The target is a bacterial type-4 uracil-DNA glycosylase.

Target sequence: MPRVTKLNDVNSVEKVESIRHQVQFCQDCQLARTRQRTVFGSGNPASKLMIVAEGPSAKDEQTGQPFTGPAGVLLDDVLAENQLSREQIWLTNLLKCRAFVWKDGQSNNRPPKSSEIRSCNRWLSQEVSLIAPTVILCMGTPAAKFIIRPSFRLAKERGIWFSDNGYAPFVSATYNPAYVLRMPGLGKDFYQGRRLLVEDIAEAKLKLQEVSVKSQLNLFLD

Starting minibinder: MSEEREKAENALLEIHRIFMKFFKIAKKKKLSPKERKALEKFFEEYLPAFYQAYIGLDDDYYY

Co-folded model of the target and the binder:
């Protein structure tokens, strides 16, 4: 018996690689003039959980992978506490190109501009269409405001579920791991911030389980 | 200098991997309340020290 690979699995991998390749040559916004390398989403293209953060860091540009600096280590640690790894989810950013400013001879990340996010959304929209996540967990205010709504307030609305969203059936938001790392310098409790990351990821897992069970129970209603 | 910084960063990441593996194994073991409290205190001191050290070695700005 020849080994049979499902055509959808192969086709999905090829489609992901095609989009990633196209992103490498994108010229849609000013960041194309300053990036060293584009950084596309990565992980499991069949995942029902997608994490969307803000944009690549300098380290991410070097590796070509999202979340590869200190914030990435924190993300990996809190995923591991939930018995998850980045290879089991789809991890991406609003922007595929680094947004930065020069200050005192150093480049520092800056918040994305609305025009940059809108231009780059053609790629995020294609990721969402291909991956078809059941749950999106936004990490940080820029992602939450763009995906959920412009008036979103992370301090008040973190952990709240929004249904029937145009990007996925269920969307929620949590802190960016980079912000949690800055909490001590802001006089805030690092361990409380870290615990909220662990809890918000756990809630995303639970939402997936709830939807899976409900979907099985509803099979005969259609 | 870049090479020396990369070596230090890699060593710190290796320490972190070993430490997190130890923490995972220790969590599985039945611990007395005294042992659990000591282990928890150790990890509470370790994690912020690690992240601050790694931020200092990585010139990437995440704010």
């Amino acid at each position: 018996m020849p080994r049979v690979t499902k055509l959808n699995d192969v086709n999905s991998v090829e489609k992901v690689e095609s989009i990633r390749h196209q992103v490498q040559f994108c010229q849609d916004c000013q960041l194309a003039r300053t990036r060293q390398r584009t950084v596309f989403g990565s992980g499991n293209p069949a995942s029902k959980l997608m994490i969307v953060a803000e944009g690549p860091s300098a380290k991410d540009e070097q590796t070509g992978q999202p979340f590869t600096g200190p914030a990435g280590v924190l993300l990996d640690d809190v995923l591991a506490e939930n018995q998850l790894s980045r290879e089991q989810i789809w991890l991406t950013n609003l922007l595929k190109c680094r947004a930065f400013v020069w200050k005192d001879g150093q480049s520092n990340n800056r918040p994305p501009k609305s025009s940059e996010i809108r231009s780059c959304n053609r790629w995020l929209s294609q990721e969402v269409s291909l991956i078809a996540p059941t749950v999106i967990l936004c990490m940080g205010t820029p992602a939450a405001k763009f995906i959920i709504r412009p008036s979103f307030r992370l301090a008040k609305e973190r952990g709240i579920w929004f249904s029937d969203n145009g990007y996925a059936p269920f969307v929620s938001a949590t802190y960016n791991p980079a912000y949690v790392l800055r909490m001590p310098g802001l006089g805030k409790d690092f361990y409380q911030g870290r615990r909220l990351l662990v809890e918000d990821i756990a809630e995303a897992k639970l939402k997936l389980q709830e939807v899976s069970v409900k979907s099985q129970l509803n099979l005969f209603l259609d | 200098m870049s090479e020396e910084r990369e070596k230090a960063e890699n060593a710190l990441l290796e320490i972190h991997r070993i430490f997190m593996k130890f923490f995972k194994i220790a969590k599985k073991k039945k611990l007395s309340p005294k042992e659990r409290k000591a282990l928890e205190k150790f990890f509470e001191e370790y994690l912020p020290a690690f992240y601050q050290a790694y931020i200092g070695l990585d010139d990437d700005y995440y704010y």

Nothing here rests on binding measurements: every structure and every effect is a prediction.

## Step 1: Position 13

Is Leu13→Thr, at a first-helix residue that just grazes target Val73, likely to make the binder stickier than the parent sequence (the best design so far)?

No, likely less sticky, so the swap is dropped. No reliable pose emerges. Threonine suits helices less well than leucine and may unsettle this one.

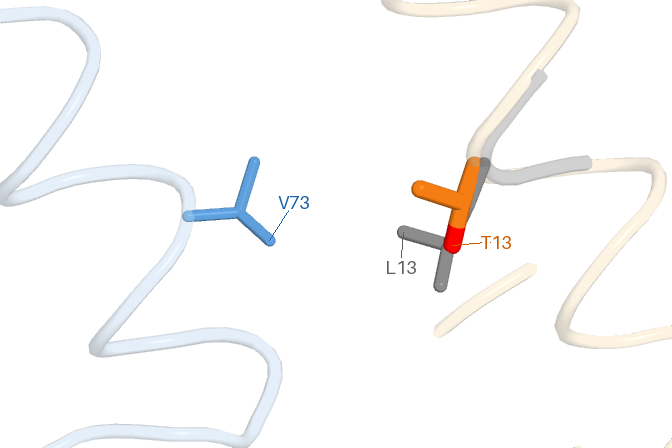
Leu13→Thr is overlaid on the parent's pose near target Val73, with the old side chain gray, the new one orange and target residues blue. Only one of the repeated predictions is pictured each time, with dashes for its possible hydrogen bonds; a bond that most other predictions lack is treated as absent in the text.

## Step 2: Positions 44 and 48

Suppose Glu44→Gln and Pro48→Ile are made in the second helix, where both old residues rest on target Tyr191 and Glu44's backbone hydrogen-bonds to it. Is that an upgrade for binding?

Yes, a predicted upgrade, and this becomes the parent sequence. Gln44 stays against Tyr191 without the hydrogen bond, while Ile48 and binder Leu47 now contact target Phe190. Removing a helix proline and covering an aromatic ring could both help, but neither swap is isolated.

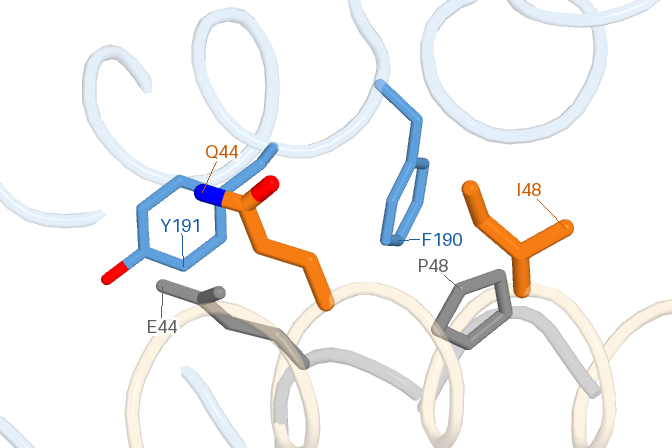
Glu44→Gln and Pro48→Ile appear with target Phe190 and Tyr191.

## Step 3: Positions 9, 50 and 51

How should a variant with Glu9→Asp, Phe50→Met and Tyr51→Phe rank against the parent sequence? Glu9 forms a salt bridge with target Lys59, and Phe50 touches target Val73. Tyr51 lies against target Val73, Leu74, Leu181 and Phe190 and hydrogen-bonds to Asp77.

Far below it in predicted binding, with no dependable pose, so it is discarded. Losing the tyrosine hydroxyl is a plausible cause, though the shorter acid or the missing ring at 50 may also matter.

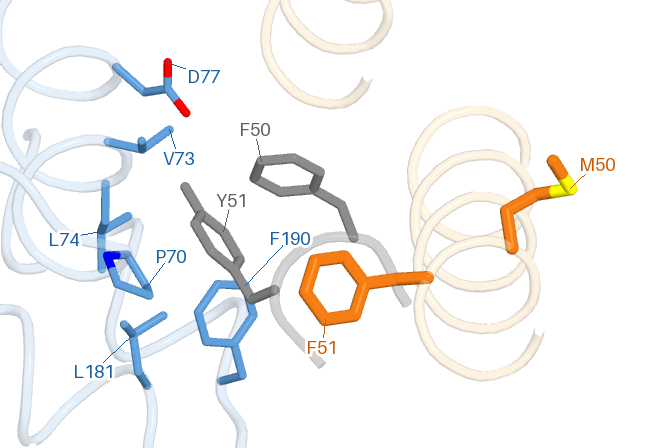
Tyr51→Phe and Phe50→Met are overlaid on the parent's pose near target Val73, Leu74, Asp77 and Phe190.

## Step 4: Position 62

Does Tyr62→Asn, at a tail residue leaning on target Asn108, gain or lose affinity?

Neither: predicted affinity is about the same, and the parent sequence stays. Asn62 keeps the contact, suggesting that this polar spot has no need of a ring.

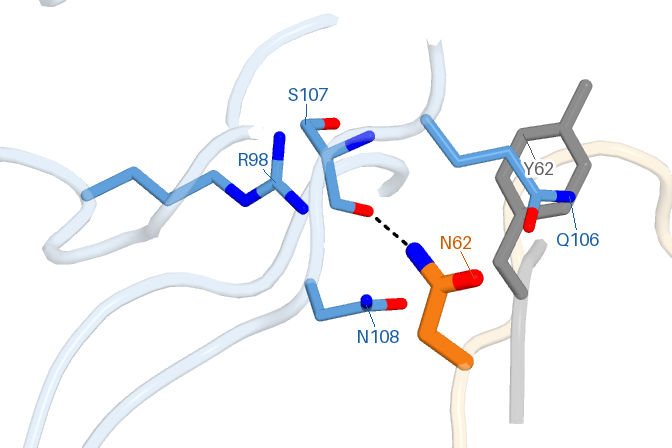
Tyr62→Asn is shown near target Gln106, Ser107 and Asn108.

## Step 5: Position 13 again

Would Leu13→Phe, enlarging the residue that brushes target Val73, let the variant outcompete the parent sequence?

No, it is predicted to lose badly and is set aside. The binder has no convincing placement. Since threonine also fares poorly, leucine's particular shape may matter, perhaps for packing the binder's own helices.

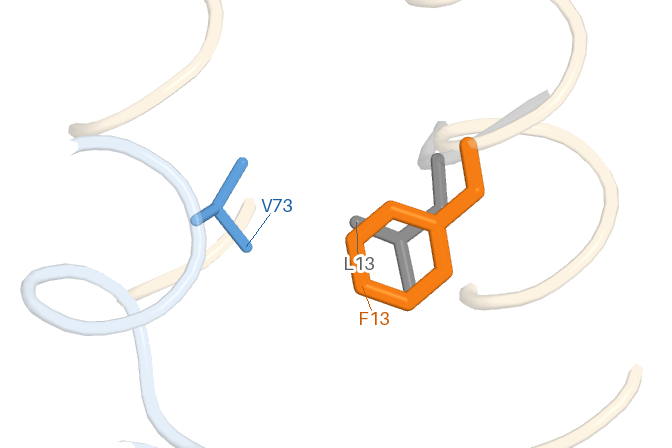
Leu13→Phe is drawn with target Val73.

## Step 6: Position 43

Is Phe43→Lys, where the ring only skims target Arg194, likely to make the binder stickier?

No, likely unchanged, so it is not adopted. Lys43 forms a salt bridge with target Glu81 but sits near the positive Arg194. Binder Glu40 gains a hydrogen bond to target Tyr191, while Leu47 leaves target Phe190. These effects may cancel.

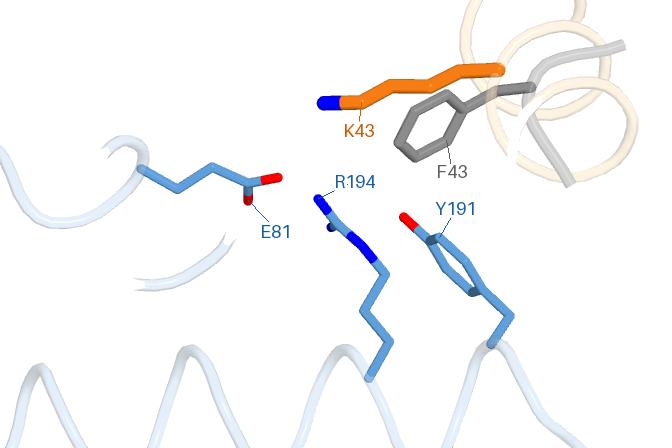
Phe43→Lys is shown with target Glu81, Tyr191 and Arg194.

## Step 7: Positions 43, 48 and 62

Suppose Phe43→Lys, Ile48→Thr and Tyr62→Asn come together, replacing residues that touch target Arg194 (lightly), Phe190 and Asn108, respectively. Is that an upgrade?

Yes, a computed upgrade, and all three enter the parent sequence. The contact changes of step 6 recur, Thr48 only grazes Phe190, and Asn62 hydrogen-bonds to Asn108. Binder Tyr51 adds hydrogen bonds to the backbone of target Val73 and Leu74. Lys43 and Asn62 are each neutral alone, so either Thr48 or the combination may seat the helix better.

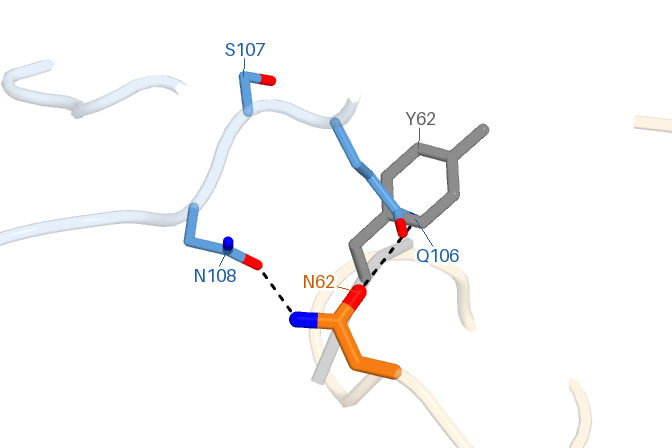
Tyr62→Asn appears beside target Gln106, Ser107 and Asn108.

## Step 8: Positions 43, 47 and 48

Where should a variant with Lys43→Leu, Leu47→Asp and Thr48→Tyr rank? Lys43 pairs with target Glu81, Leu47 rests on target Tyr191 and Arg194, and Thr48 brushes target Phe190.

Far below the parent sequence in predicted binding, and it goes no further. No trustworthy pose is found. Burying an acid where leucine fits could be costly, as could the lost salt bridge or crowding at 48, but these cannot be separated.

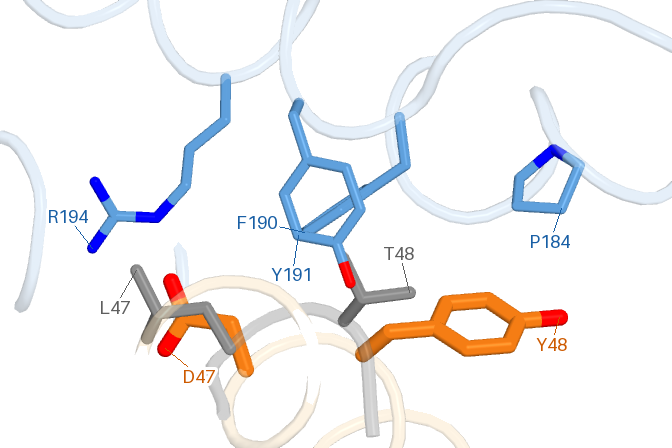
Leu47→Asp and Thr48→Tyr are drawn with target Phe190, Tyr191 and Arg194.

## Step 9: Position 44

Does Gln44→Glu, restoring the starting residue against target Tyr191, gain or lose affinity?

It gains predicted affinity and joins the parent sequence. Glu44 keeps the Tyr191 contact but brings its charge near target Asp189, which should repel it. The contacts do not explain the gain.

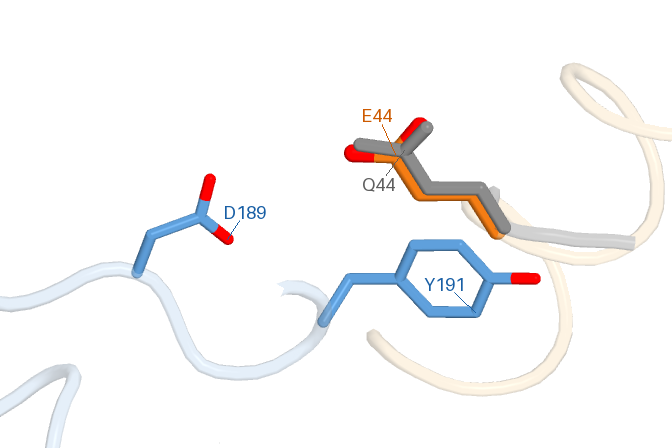
Gln44→Glu is shown with target Asp189 and Tyr191.

## Step 10: Positions 16, 51 and 60

Would a variant with His16→Lys, Tyr51→Gln and Asp60→Gln outcompete the parent sequence? His16 and Tyr51 both hydrogen-bond to target Asp77, and Tyr51 also covers the hydrophobic patch around target Leu74. Asp60 forms a salt bridge with target Arg98 and hydrogen bonds with Ala58 and Arg182.

No, it is expected to lose by a wide margin and is dropped. No credible pose remains. Glutamine supplies neither tyrosine's ring nor aspartate's charge, but with three anchors altered, no single swap can be blamed.

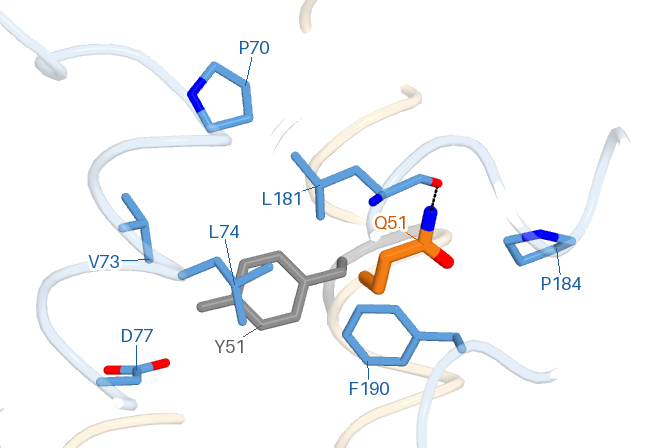
Tyr51→Gln appears among target Val73, Leu74, Asp77, Leu181 and Phe190.

## Step 11: Position 42

Is Phe42→Leu, at a second-helix residue with no lasting target contact, likely to make the binder stickier?

Yes, likely stickier, and the swap is carried forward. Leu42 makes no lasting contact either, so the interface offers no explanation. The binder's own packing may improve.

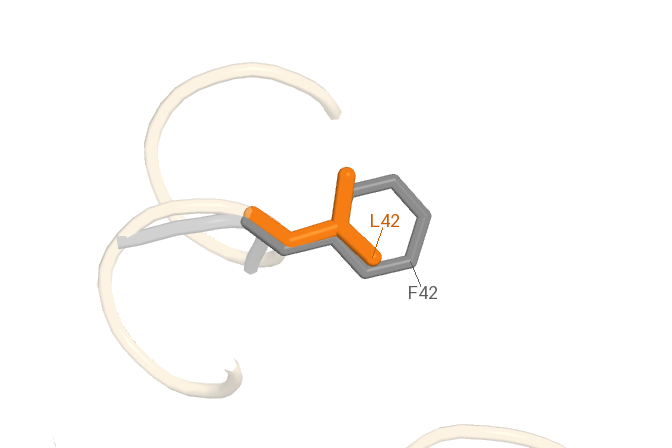
Phe42→Leu is shown with no target residue close enough to draw.

## Step 12: Positions 5, 45 and 59

Suppose Arg5→Ser, Glu45→Ile and Asp59→Gly are combined. Only Asp59 reaches the target, brushing Gln106 and Asn108. Is that an upgrade?

No, a predicted downgrade, and the parent sequence stands. None of the new residues holds a target contact, and binder Asp60 loses its links to target Arg98 and Arg182. Glycine may loosen the tail, though the other swaps could contribute.

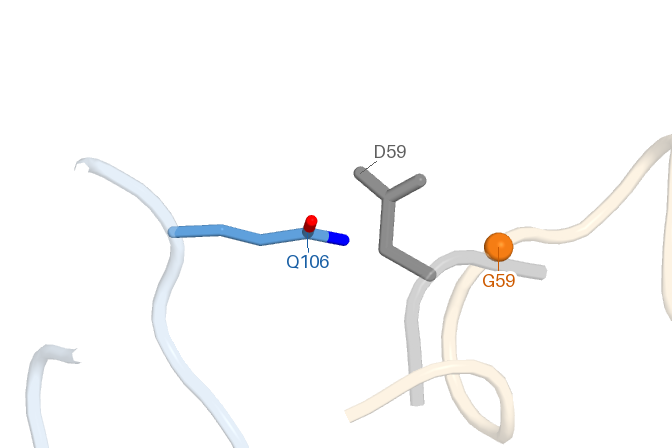
Asp59→Gly is drawn near target Gln106.

## Step 13: Position 59

How should Asp59→Gly rank on its own, removing that light touch on target Gln106 and Asn108?

Below the parent sequence in predicted binding, so it is not kept. Binder Ile55 and Tyr61 come off target Pro70, and Asp60's backbone again loses its hydrogen bond to target Arg182. This swap alone is enough to hurt, probably because a more flexible tail positions its neighbors poorly.

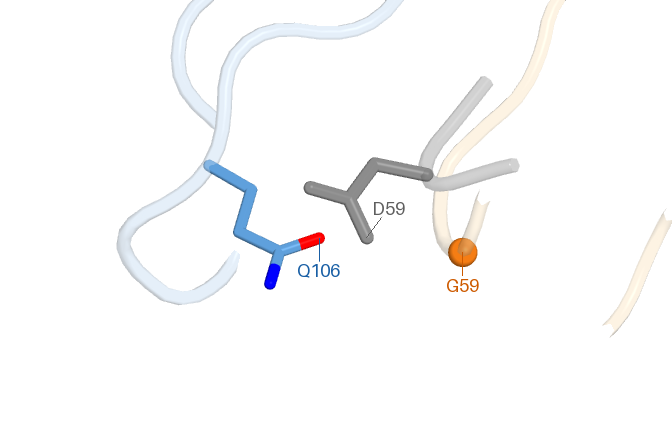
The single Asp59→Gly swap appears beside target Gln106.

## Step 14: Positions 10, 29 and 58

Does a variant with Asn10→Glu, Lys29→Ala and Asp58→Trp gain or lose affinity? Asp58 rests on target Pro70, while the other two make no stable contact.

It loses predicted affinity and is left behind. Trp58 spreads over target Lys59, Gly69 and Pro70, and the pose shifts, giving binder residues 61 to 63 new contacts. However, Glu9 loses its salt bridge to target Lys59, Ile55 leaves target Leu181, and Asp60 loses its hydrogen bond to target Ala58. The bulky ring may displace more useful interactions than it adds.

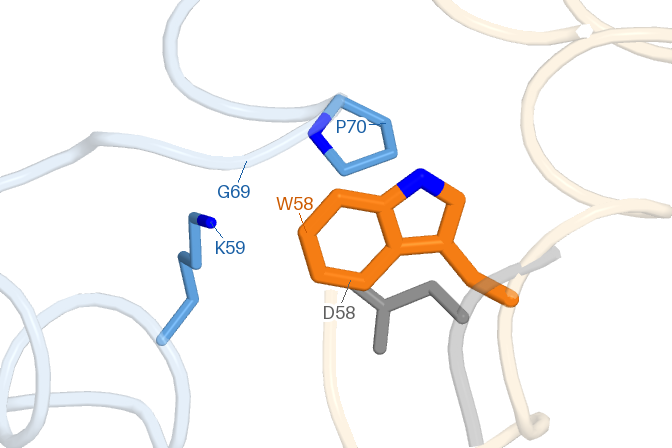
Asp58→Trp is shown with target Lys59, Gly69 and Pro70.

## Step 15: Positions 29 and 58

Would just Lys29→Ala and Asp58→Trp outcompete the parent sequence, in which Lys29 has no steady partner and Asp58 touches target Pro70?

No, the pair is predicted to lose and is not retained. Trp58 covers the same three residues, the Glu9 and Asp60 links break again, and binder His16 packs less against target Asp77. The loss therefore does not require Glu10. Tryptophan is the likelier cause, although it is never separated from Ala29.

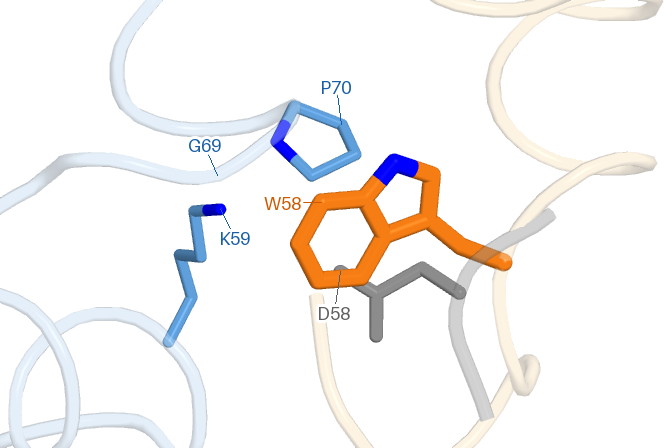
Asp58→Trp, from the two-swap variant, is drawn with target Lys59, Gly69 and Pro70.

## Step 16: Position 61

Is Tyr61→His, at a residue nestled among target Pro70, Ala178, Leu181 and Arg182, likely to make the binder stickier?

No, likely less sticky, so tyrosine stays. His61 merely brushes target Gln106 and Asn108, and Asp60 loses its bond to Arg182. Binder Glu40 and Tyr63 pick up contacts with target Tyr191 and Arg182, respectively, apparently without compensating. The smaller, more polar ring probably suits this largely hydrophobic site less well.

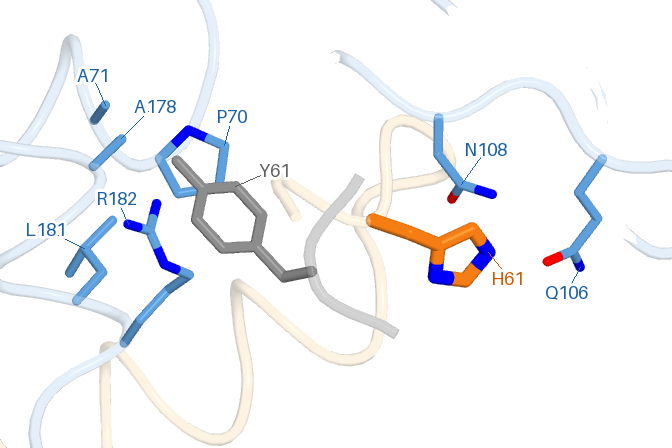
Tyr61→His appears with target Pro70, Gln106, Asn108, Ala178, Leu181 and Arg182.

## What the target wants

The best design comes from step 11 and carries Phe42→Leu, Phe43→Lys, Pro48→Thr and Tyr62→Asn. It is predicted to bind far better than the start, with a confidently modelled interface.

Final minibinder: MSEEREKAENALLEIHRIFMKFFKIAKKKKLSPKERKALEKLKEEYLTAFYQAYIGLDDDYNY

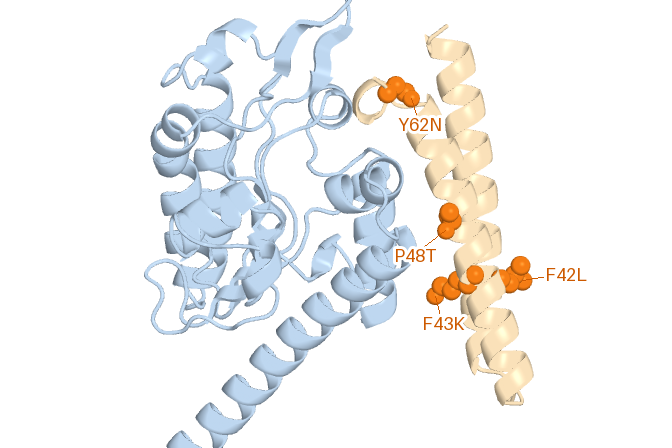
The final complex shows the target in pale blue, the binder in pale orange and side chains that differ from the start as orange spheres.

The predictions favor a hydrophobic center. Binder Tyr51 covers target Val73, Leu74, Leu181 and Phe190 while hydrogen-bonding to Asp77. Binder Tyr54, Ile55 and Tyr61 gather around target Pro70, and Leu47 lies against target Tyr191 and Arg194.

Around that center, they favor matched polar partners: binder Glu9 for target Lys59, His16 for Asp77, Glu40 for Tyr191, Lys43 for Glu81 and Asp60 for Arg98. Lys43, Thr48 and Asn62 help as a set. Glutamate is preferred to glutamine at 44, and leucine is preferred at 13 and 42 despite little or no target contact.

The predictions argue against threonine or phenylalanine at 13, glycine at 59 and histidine at 61. Tryptophan at 58, an acid at 47 and replacements for Tyr51 also look unfavorable, though each is seen only alongside other swaps.